The starting design was a 72-residue minibinder that lay against its target, an NlpC/P60 family protein from Bacillota, mainly through its first and third helices.

Target sequence: MEKMTENMIHWAESKLGSTEYAGWCLSFIEDALEISNGIEIFGGDSAKESCEMYYDAIQTGVPERGAFVFYDCLCPSENGPVGWGHCGISLGDGRVIHAWDIVRIDDYLAIEKLTALTGDHPKYLGWVALERVLSQKPIM

Starting design: QPTAGEIVVFQQRQHRLLRKAMRRGDDEATIAAAEALIDSLERHRSALPPGIAERYGESSVRFREALAEARQ

Predicted complex (target, then binder):
């Protein structure tokens, strides 16, 4: 587990400043885990749906190193706010690496002050340990 | 008619599938995901918030390159 965590974080850090994943935050963190470790995971279709999939293990407070970190991020619409969420990878010291406009590192609560292209701000939901992401619920 | 949220979730799914297919070297899956993603970005441009639609549109160059490469 520790080797997989460090592989993922080192890969993610190699992308700092890149625009490749702008707008594709879930693809970024899944690619970081999958590419660096030669595995494939099956999360939800968006950050919001992945958070829902792992919600049985969601925790609050400062995320542990390697955790997937989730935010709610809403867009106004005719039928009320809609959203697909935001996510990143915890560095374990209160910092999160994530794909916003570029791949960047921000404090996990400072992310709430970022302004999405929708005009909304992310709202911190919590974190899910990497062990839970890797244990994925079986399809029945 | 899909909502903006449903459109974006579909596009995010296709982006994830595209990345996985490209990594595996699966040309059929690459073509399918890239075509679905590009079509959705073009067809639903006006239904998305302008900033989101513009950023996704700018990404389509990379998706078209992936599609062309997979088709040979």
């Amino acid at each position: 587990m520790e080797k997989m965590t460090e592989n993922m974080i080192h890969w993610a850090e190699s992308k700092l400043g890149s625009t490749e994943y702008a707008g594709w935050c879930l693809s970024f963190i899944e690619d970081a885990l999958e590419i660096s470790n030669g595995i494939e995971i099956f999360g939800g279709d968006s950050a919001k749906e992945s958070c829902e999939m792992y919600y049985d293990a969601i925790q609050t407070g400062v995320p542990e190193r390697g955790a997937f970190v989730f935010y709610d991020c809403l867009c106004p619409s005719e039928n009320g706010p809609v959203g697909w969420g935001h996510c990143g990878i915890s560095l374990g010291d209160g910092r999160v690496i994530h794909a916003w406009d570029i791949v960047r590192i921000d404090d996990y609560l400072a992310i709430e002050k970022l302004t999405a292209l929708t005009g909304d701000h992310p709202k911190y939901l919590g974190w899910v340990a990497l062990e839970r992401v890797l244990s994925q619920k079986p399809i029945m | 008619q899909p909502t903006a949220g449903e459109i974006v979730v579909f596009q995010q799914r296709q982006h994830r599938l595209l990345r996985k297919a490209m990594r595996r070297g699966d040309d059929e899956a690459t073509i399918a995901a890239a075509e679905a993603l590009i079509d959705s970005l073009e067809r639903h441009r006006s239904a998305l918030p302008p900033g989101i639609a513009e950023r996704y549109g700018e990404s389509s160059v990379r998706f078209r390159e992936a599609l062309a490469e997979a088709r040979q």

The first helix ran along an acidic stretch of the target, presenting arginines and a lysine to Glu20, Glu30, Asp31, Glu34, Glu40 and Asp45. Side chains from both helices also gathered around the target's Trp24 and Trp84. Every structure and outcome here reflects a computer model's judgment of the interface, and none was measured.

The first design, with glutamine in place of Arg24 and lysine in place of Arg55, was predicted to bind worse. Gln24 gave up a salt bridge to the target's Glu40, while Lys55 only grazed Ala22 where arginine had rested against the target's Ala22 and Leu117. Either loss could have been responsible, and the starting design remained the template.

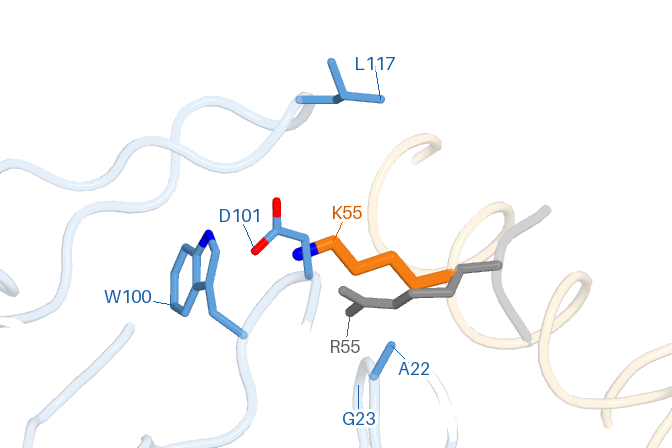
Lysine in place of Arg55 near the target's Ala22 and Leu117, with the old side chain gray, the new one orange and target residues blue. The close-ups each come from a single predicted structure, whose polar contacts are dashed; only those that persist from model to model count as bonds in the text.

Isoleucine in place of Lys20 was predicted to weaken binding severely. The lysine had formed a salt bridge with the target's Glu34, leaned on Glu40 and hydrogen-bonded to the Ile41 backbone. A branched hydrocarbon can supply neither polar interaction, which may be why the model could not place this design reliably.

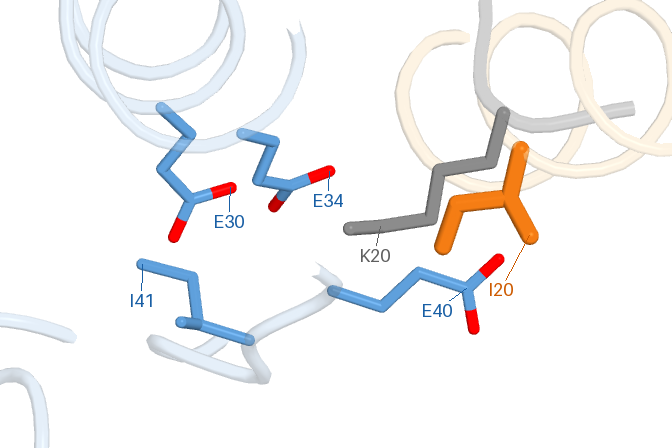
Isoleucine in place of Lys20, with the target's Glu34, Glu40 and Ile41.

Serine in place of His15 was predicted to be harmless. It still touched the target's Trp24 but lacked histidine's hydrogen bond to Ser27, suggesting that this bond was dispensable. With nothing gained overall, the template kept histidine.

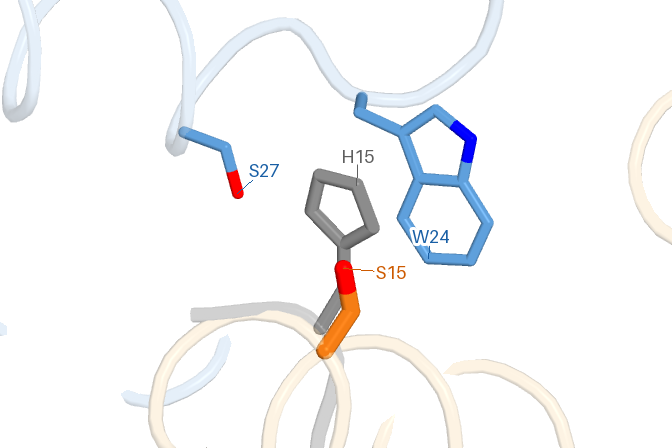
Serine in place of His15, beside the target's Trp24 and Ser27.

A design with threonine in place of Val9 and valine in place of Ile52 was predicted to bind better, and became the template. Thr9 lay against the target's Asp45 and Ser46 as valine had, while Val52 kept the contact with Trp84 and lost the one with Thr118. Threonine's hydroxyl may suit its polar surroundings, but neither mutation could be credited alone.

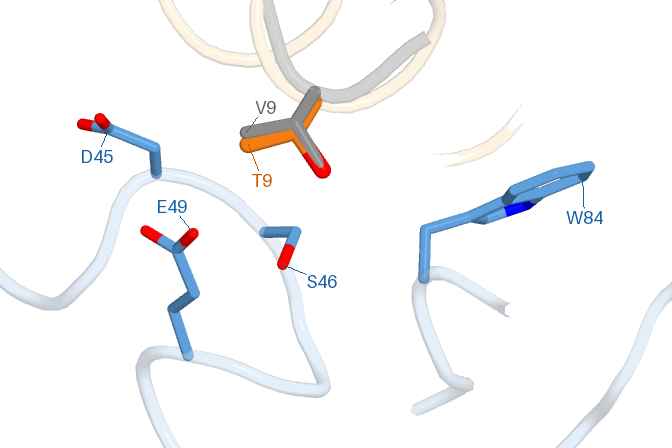
Threonine in place of Val9, with the target's Asp45, Ser46 and Glu49.

Serine in place of Thr9 was predicted to impair binding, and was set aside. It found a hydrogen bond to the target's Glu49 but no longer rested on Asp45 and Ser46. The close fit of a branched side chain, common to valine and threonine, seemed to be worth more than the new bond.

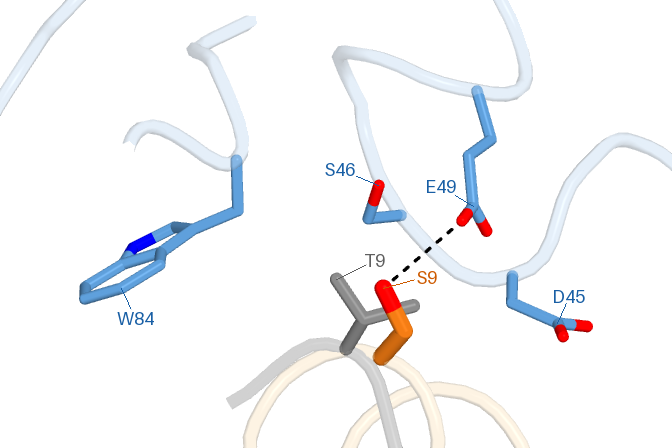
Serine in place of Thr9, with the target's Asp45, Ser46 and Glu49.

With leucine in place of Val52, binding was predicted to improve, and the mutation was carried forward. Both side chains touched the target's Trp84, so the contacts alone did not explain the gain. Leucine reaches farther and favors helices more than valine does, and either property could have helped.

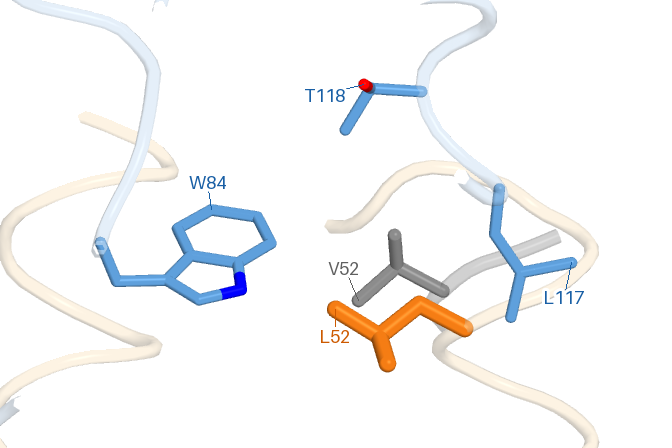
Leucine in place of Val52, near the target's Trp84, Leu117 and Thr118.

Isoleucine in place of Val8 was predicted to destabilize the complex greatly. It too sat against the target's Trp84, but the binder's Arg16 lost a hydrogen bond to the target's Asp45 backbone. The extra carbon may have nudged the first helix out of position, although so small a contact change hardly accounted for the penalty. Valine stayed.

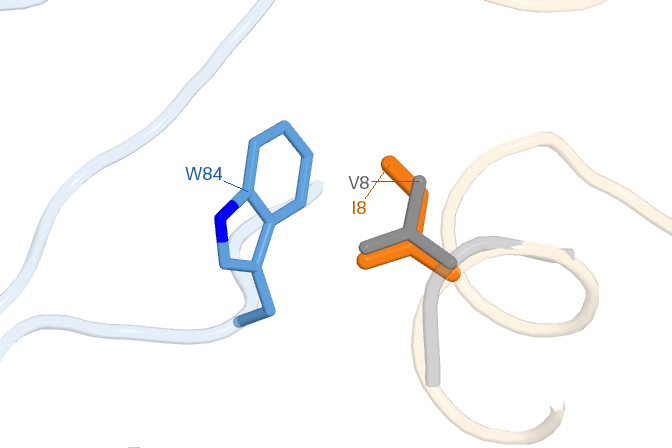
Isoleucine in place of Val8, beside the target's Trp84.

Arginine in place of Lys20 was predicted to strengthen binding. It kept lysine's links to the target's Glu34 and Ile41 backbone, and traded contact with Phe42 for contact and a salt bridge with Glu40. Its broad guanidinium group probably spanned the glutamates more easily. The binder's Gln12 also shifted from the target's Trp24 to Leu26, Ser27 and Asp45. This design became the template.

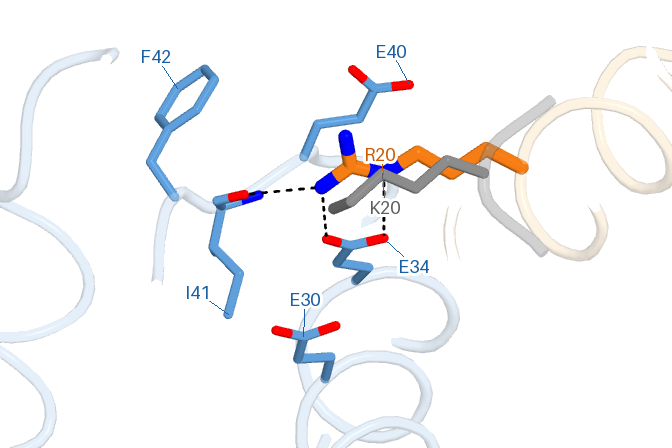
Arginine in place of Lys20, among the target's Glu34, Glu40, Ile41 and Phe42.

Tryptophan in place of Tyr56 left predicted binding about the same, and was not adopted. Tyrosine had hydrogen-bonded to the target's Gly23 backbone and lain against Gly23 and Trp24, whereas tryptophan found no lasting partner. The binder's Arg19 meanwhile turned from the target's Glu20 and Tyr21 toward Ser27 and Glu30, perhaps compensating.

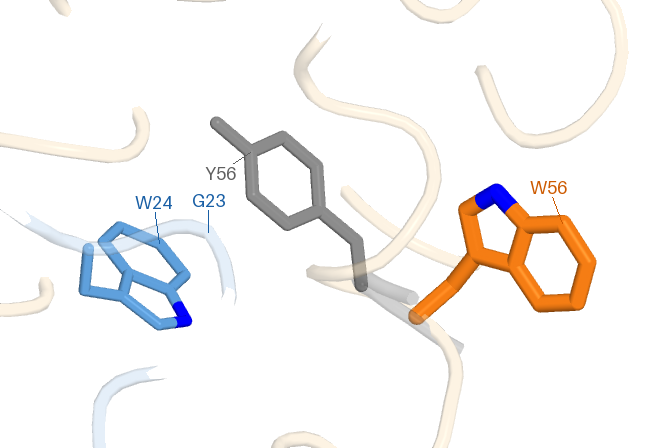
Tryptophan in place of Tyr56, with the target's Gly23 and Trp24.

Threonine in place of Arg55 was predicted to be neutral. It retained contact with the target's Ala22 and Leu117, while dropping contact with Asp101 and a hydrogen bond to the Trp100 backbone. A positive charge therefore seemed unnecessary here, though the template kept its arginine.

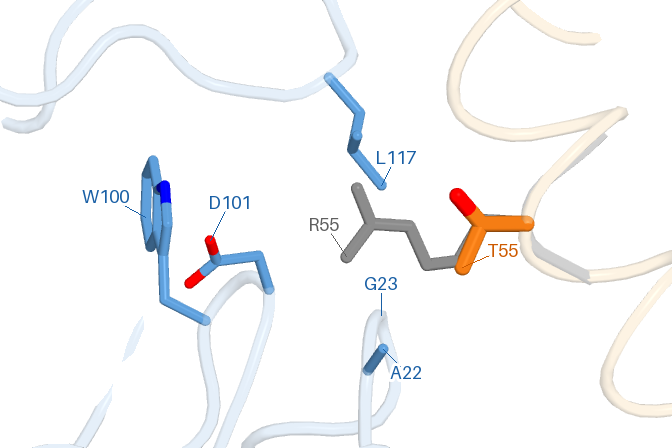
Threonine in place of Arg55, near the target's Ala22, Trp100, Asp101 and Leu117.

A design carrying tyrosine in place of Arg23 was predicted to bind far worse, and its position on the target was uncertain. Arginine had paired with the target's Asp31 and Glu34 while resting against Ile35. A neutral ring could plausibly cover the isoleucine, but could not balance the acidic charges.

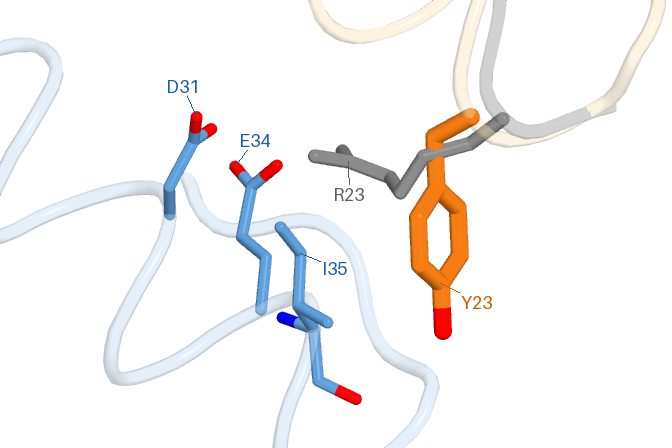
Tyrosine in place of Arg23, laid onto the template's pose beside the target's Asp31, Glu34 and Ile35.

Together, serine in place of Thr9 and glutamine in place of Arg19 were predicted to be very harmful. Ser9 only brushed the target. Gln19 hydrogen-bonded to the target's Tyr21 and Asp31, but arginine's salt bridges to Glu20 and Asp31 were gone. Serine alone had cost less on an earlier template, hinting that the missing charge added to the damage.

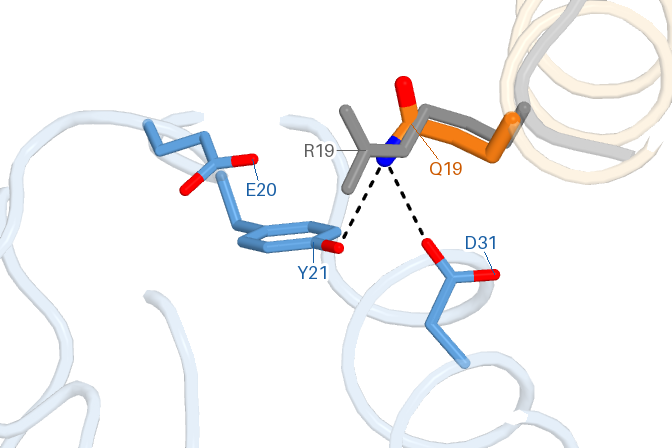
Glutamine in place of Arg19, with the target's Glu20, Tyr21 and Asp31.

Binding was predicted to weaken sharply with asparagine in place of Arg13 and tyrosine in place of Arg19. The arginines had made salt bridges to the target, Arg13 with Asp45 and Arg19 with Glu20 and Asp31, and without them no dependable binding arrangement emerged. Lost charge was a likely cause, though the blame could not be divided.

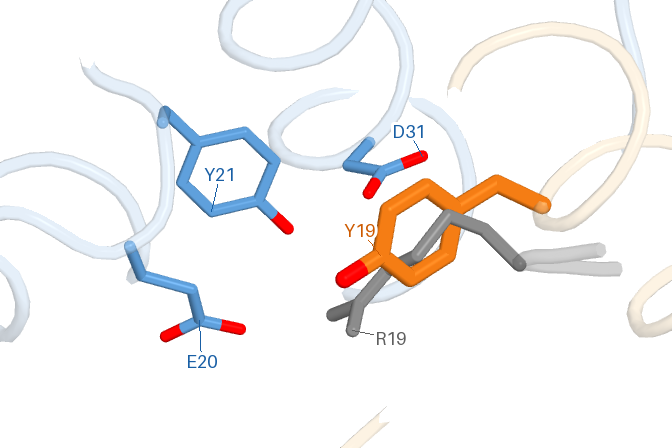
Tyrosine in place of Arg19, with the target's Glu20, Tyr21 and Asp31.

Methionine in place of Gln11 was predicted to stabilize the complex, and entered the template. Like glutamine, it lay against the target's Trp24, but its flexible, nonpolar side chain probably made a better partner for the indole ring. Elsewhere, the binder's Arg19 settled against the target's Asp31, and the binder's Tyr56 drew away from the target's Gly23.

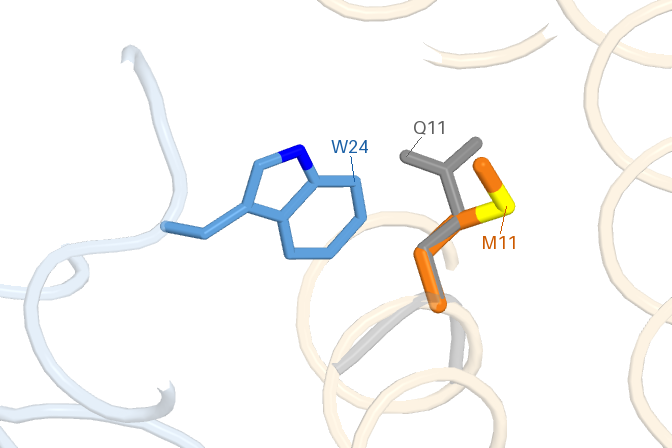
Methionine in place of Gln11, beside the target's Trp24.

Alanine in place of Arg20 was predicted to impair binding badly. A methyl group could not reach the target's Glu34, Glu40 or Ile41, all of which arginine had engaged. Because small alanine fared poorly as well as bulky isoleucine, the position appeared to need a long, positively charged side chain.

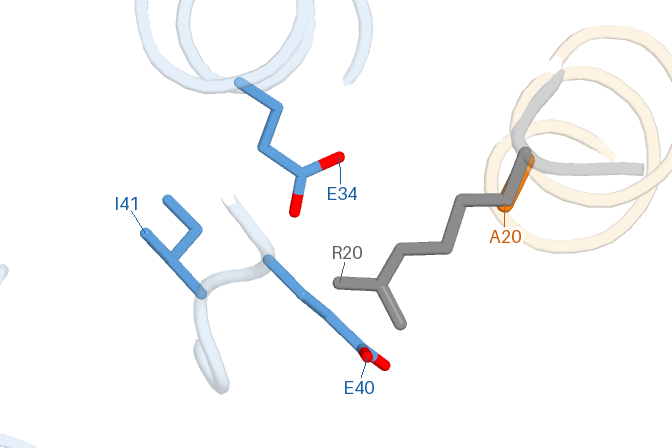
Alanine in place of Arg20, with the target's Glu34, Glu40 and Ile41.

The design with glutamine in place of Arg16 and leucine in place of Arg62 was predicted to bind much worse. Gln16 merely rested on the target's Ser27, losing salt bridges to Glu30 and Asp45 and a hydrogen bond to the Gly44 backbone. Leu62 lost touch with the target's Glu20. Position 16 gave up more, but its effect was not isolated.

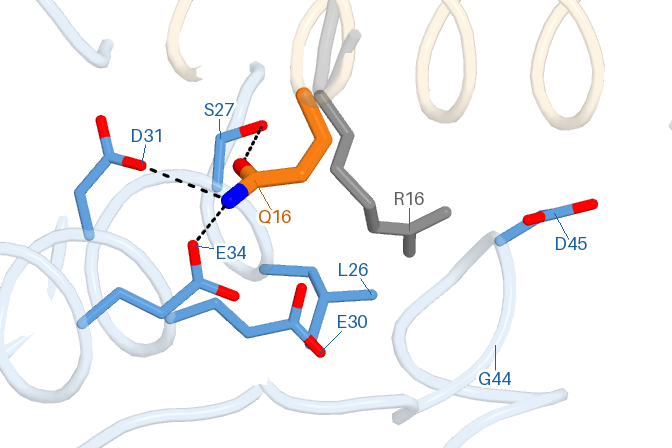
Glutamine in place of Arg16, near the target's Ser27, Glu30, Gly44 and Asp45.

Asparagine in place of Arg20, combined with leucine in place of Arg23, was predicted to destabilize the complex severely. Both arginines had paired with the target's Glu34, and Arg20 also with Glu40. The model found no convincing placement for this design, in keeping with the earlier results of removing either charge.

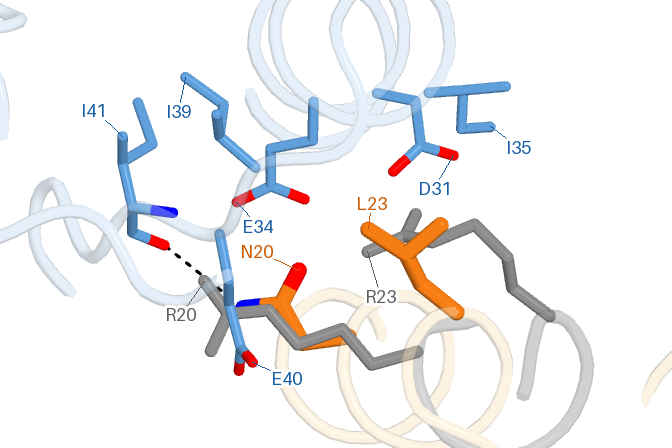
Asparagine in place of Arg20 and leucine in place of Arg23, near the target's Asp31, Glu34, Ile35 and Glu40.

For leucine in place of Gly51, predicted binding hardly moved. Leucine rested against the target's Leu117, which glycine had only skimmed, and the binder's Arg19 swung toward the target's Ser27 and Glu30. The added nonpolar contact brought no evident net benefit, and the template was unchanged.

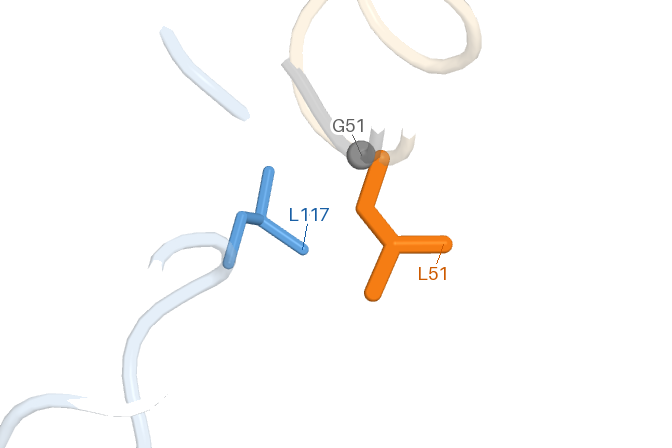
Leucine in place of Gly51, beside the target's Leu117.

Methionine in place of Ala47 and asparagine in place of Ser59 were together predicted to weaken binding, and were not kept. Position 47, in the second helix, stayed clear of the target with either residue. Asn59 preserved serine's hydrogen bond to the target's Trp24 but no longer nestled against it. A poorer fit there was plausible, though an indirect effect of methionine could not be excluded.

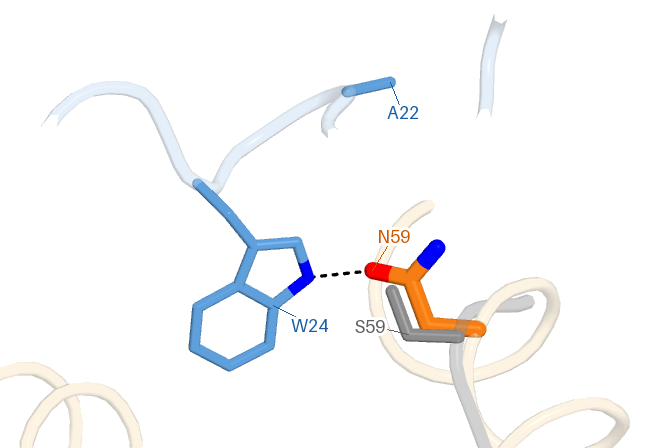
Asparagine in place of Ser59, with the target's Ala22 and Trp24.

The best design overall was the template carrying Thr9, Met11, Arg20 and Leu52. It was predicted to bind far better than the starting design, and its interface was modelled with confidence.

Final design: QPTAGEIVTFMQRQHRLLRRAMRRGDDEATIAAAEALIDSLERHRSALPPGLAERYGESSVRFREALAEARQ

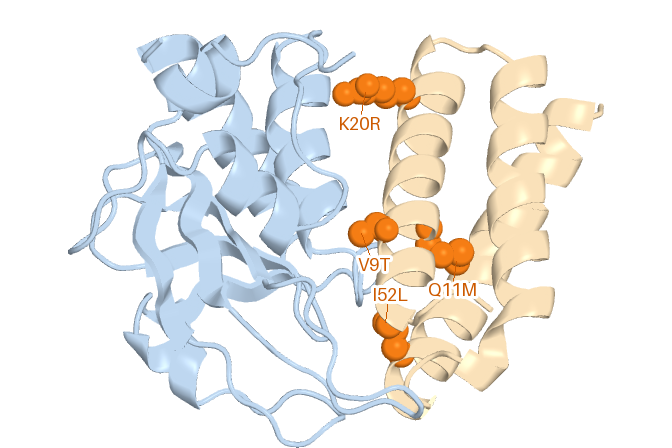
The whole final complex, with the target pale blue, the binder pale orange and side chains that differ from the start as orange spheres.

For this target, the predictions favored a row of long, positive side chains along the binder's first helix. The clearest cases were Arg20, reaching the target's Glu34, Glu40 and Ile41 backbone, and Arg23, beside Glu34 and Ile35. The binder's Arg16, facing the target's Glu30 and Asp45, and Arg19, facing Glu20 and Asp31, also appeared important, though they were changed only in paired mutations. Every design that neutralized one of these positions was predicted to bind far worse.

Around the target's tryptophans, the predictions favored well-fitted nonpolar groups: methionine at binder position 11 against Trp24, and valine at 8 and leucine at 52 against Trp84. Binder position 9 suited a small branched residue such as threonine, beside the target's Asp45. Positions 15, 51, 55 and 56 each tolerated a substitution without gain. Besides stripping charge from the arginine row, the changes the predictions most clearly warned against were enlarging Val8 to isoleucine and trimming Thr9 to serine.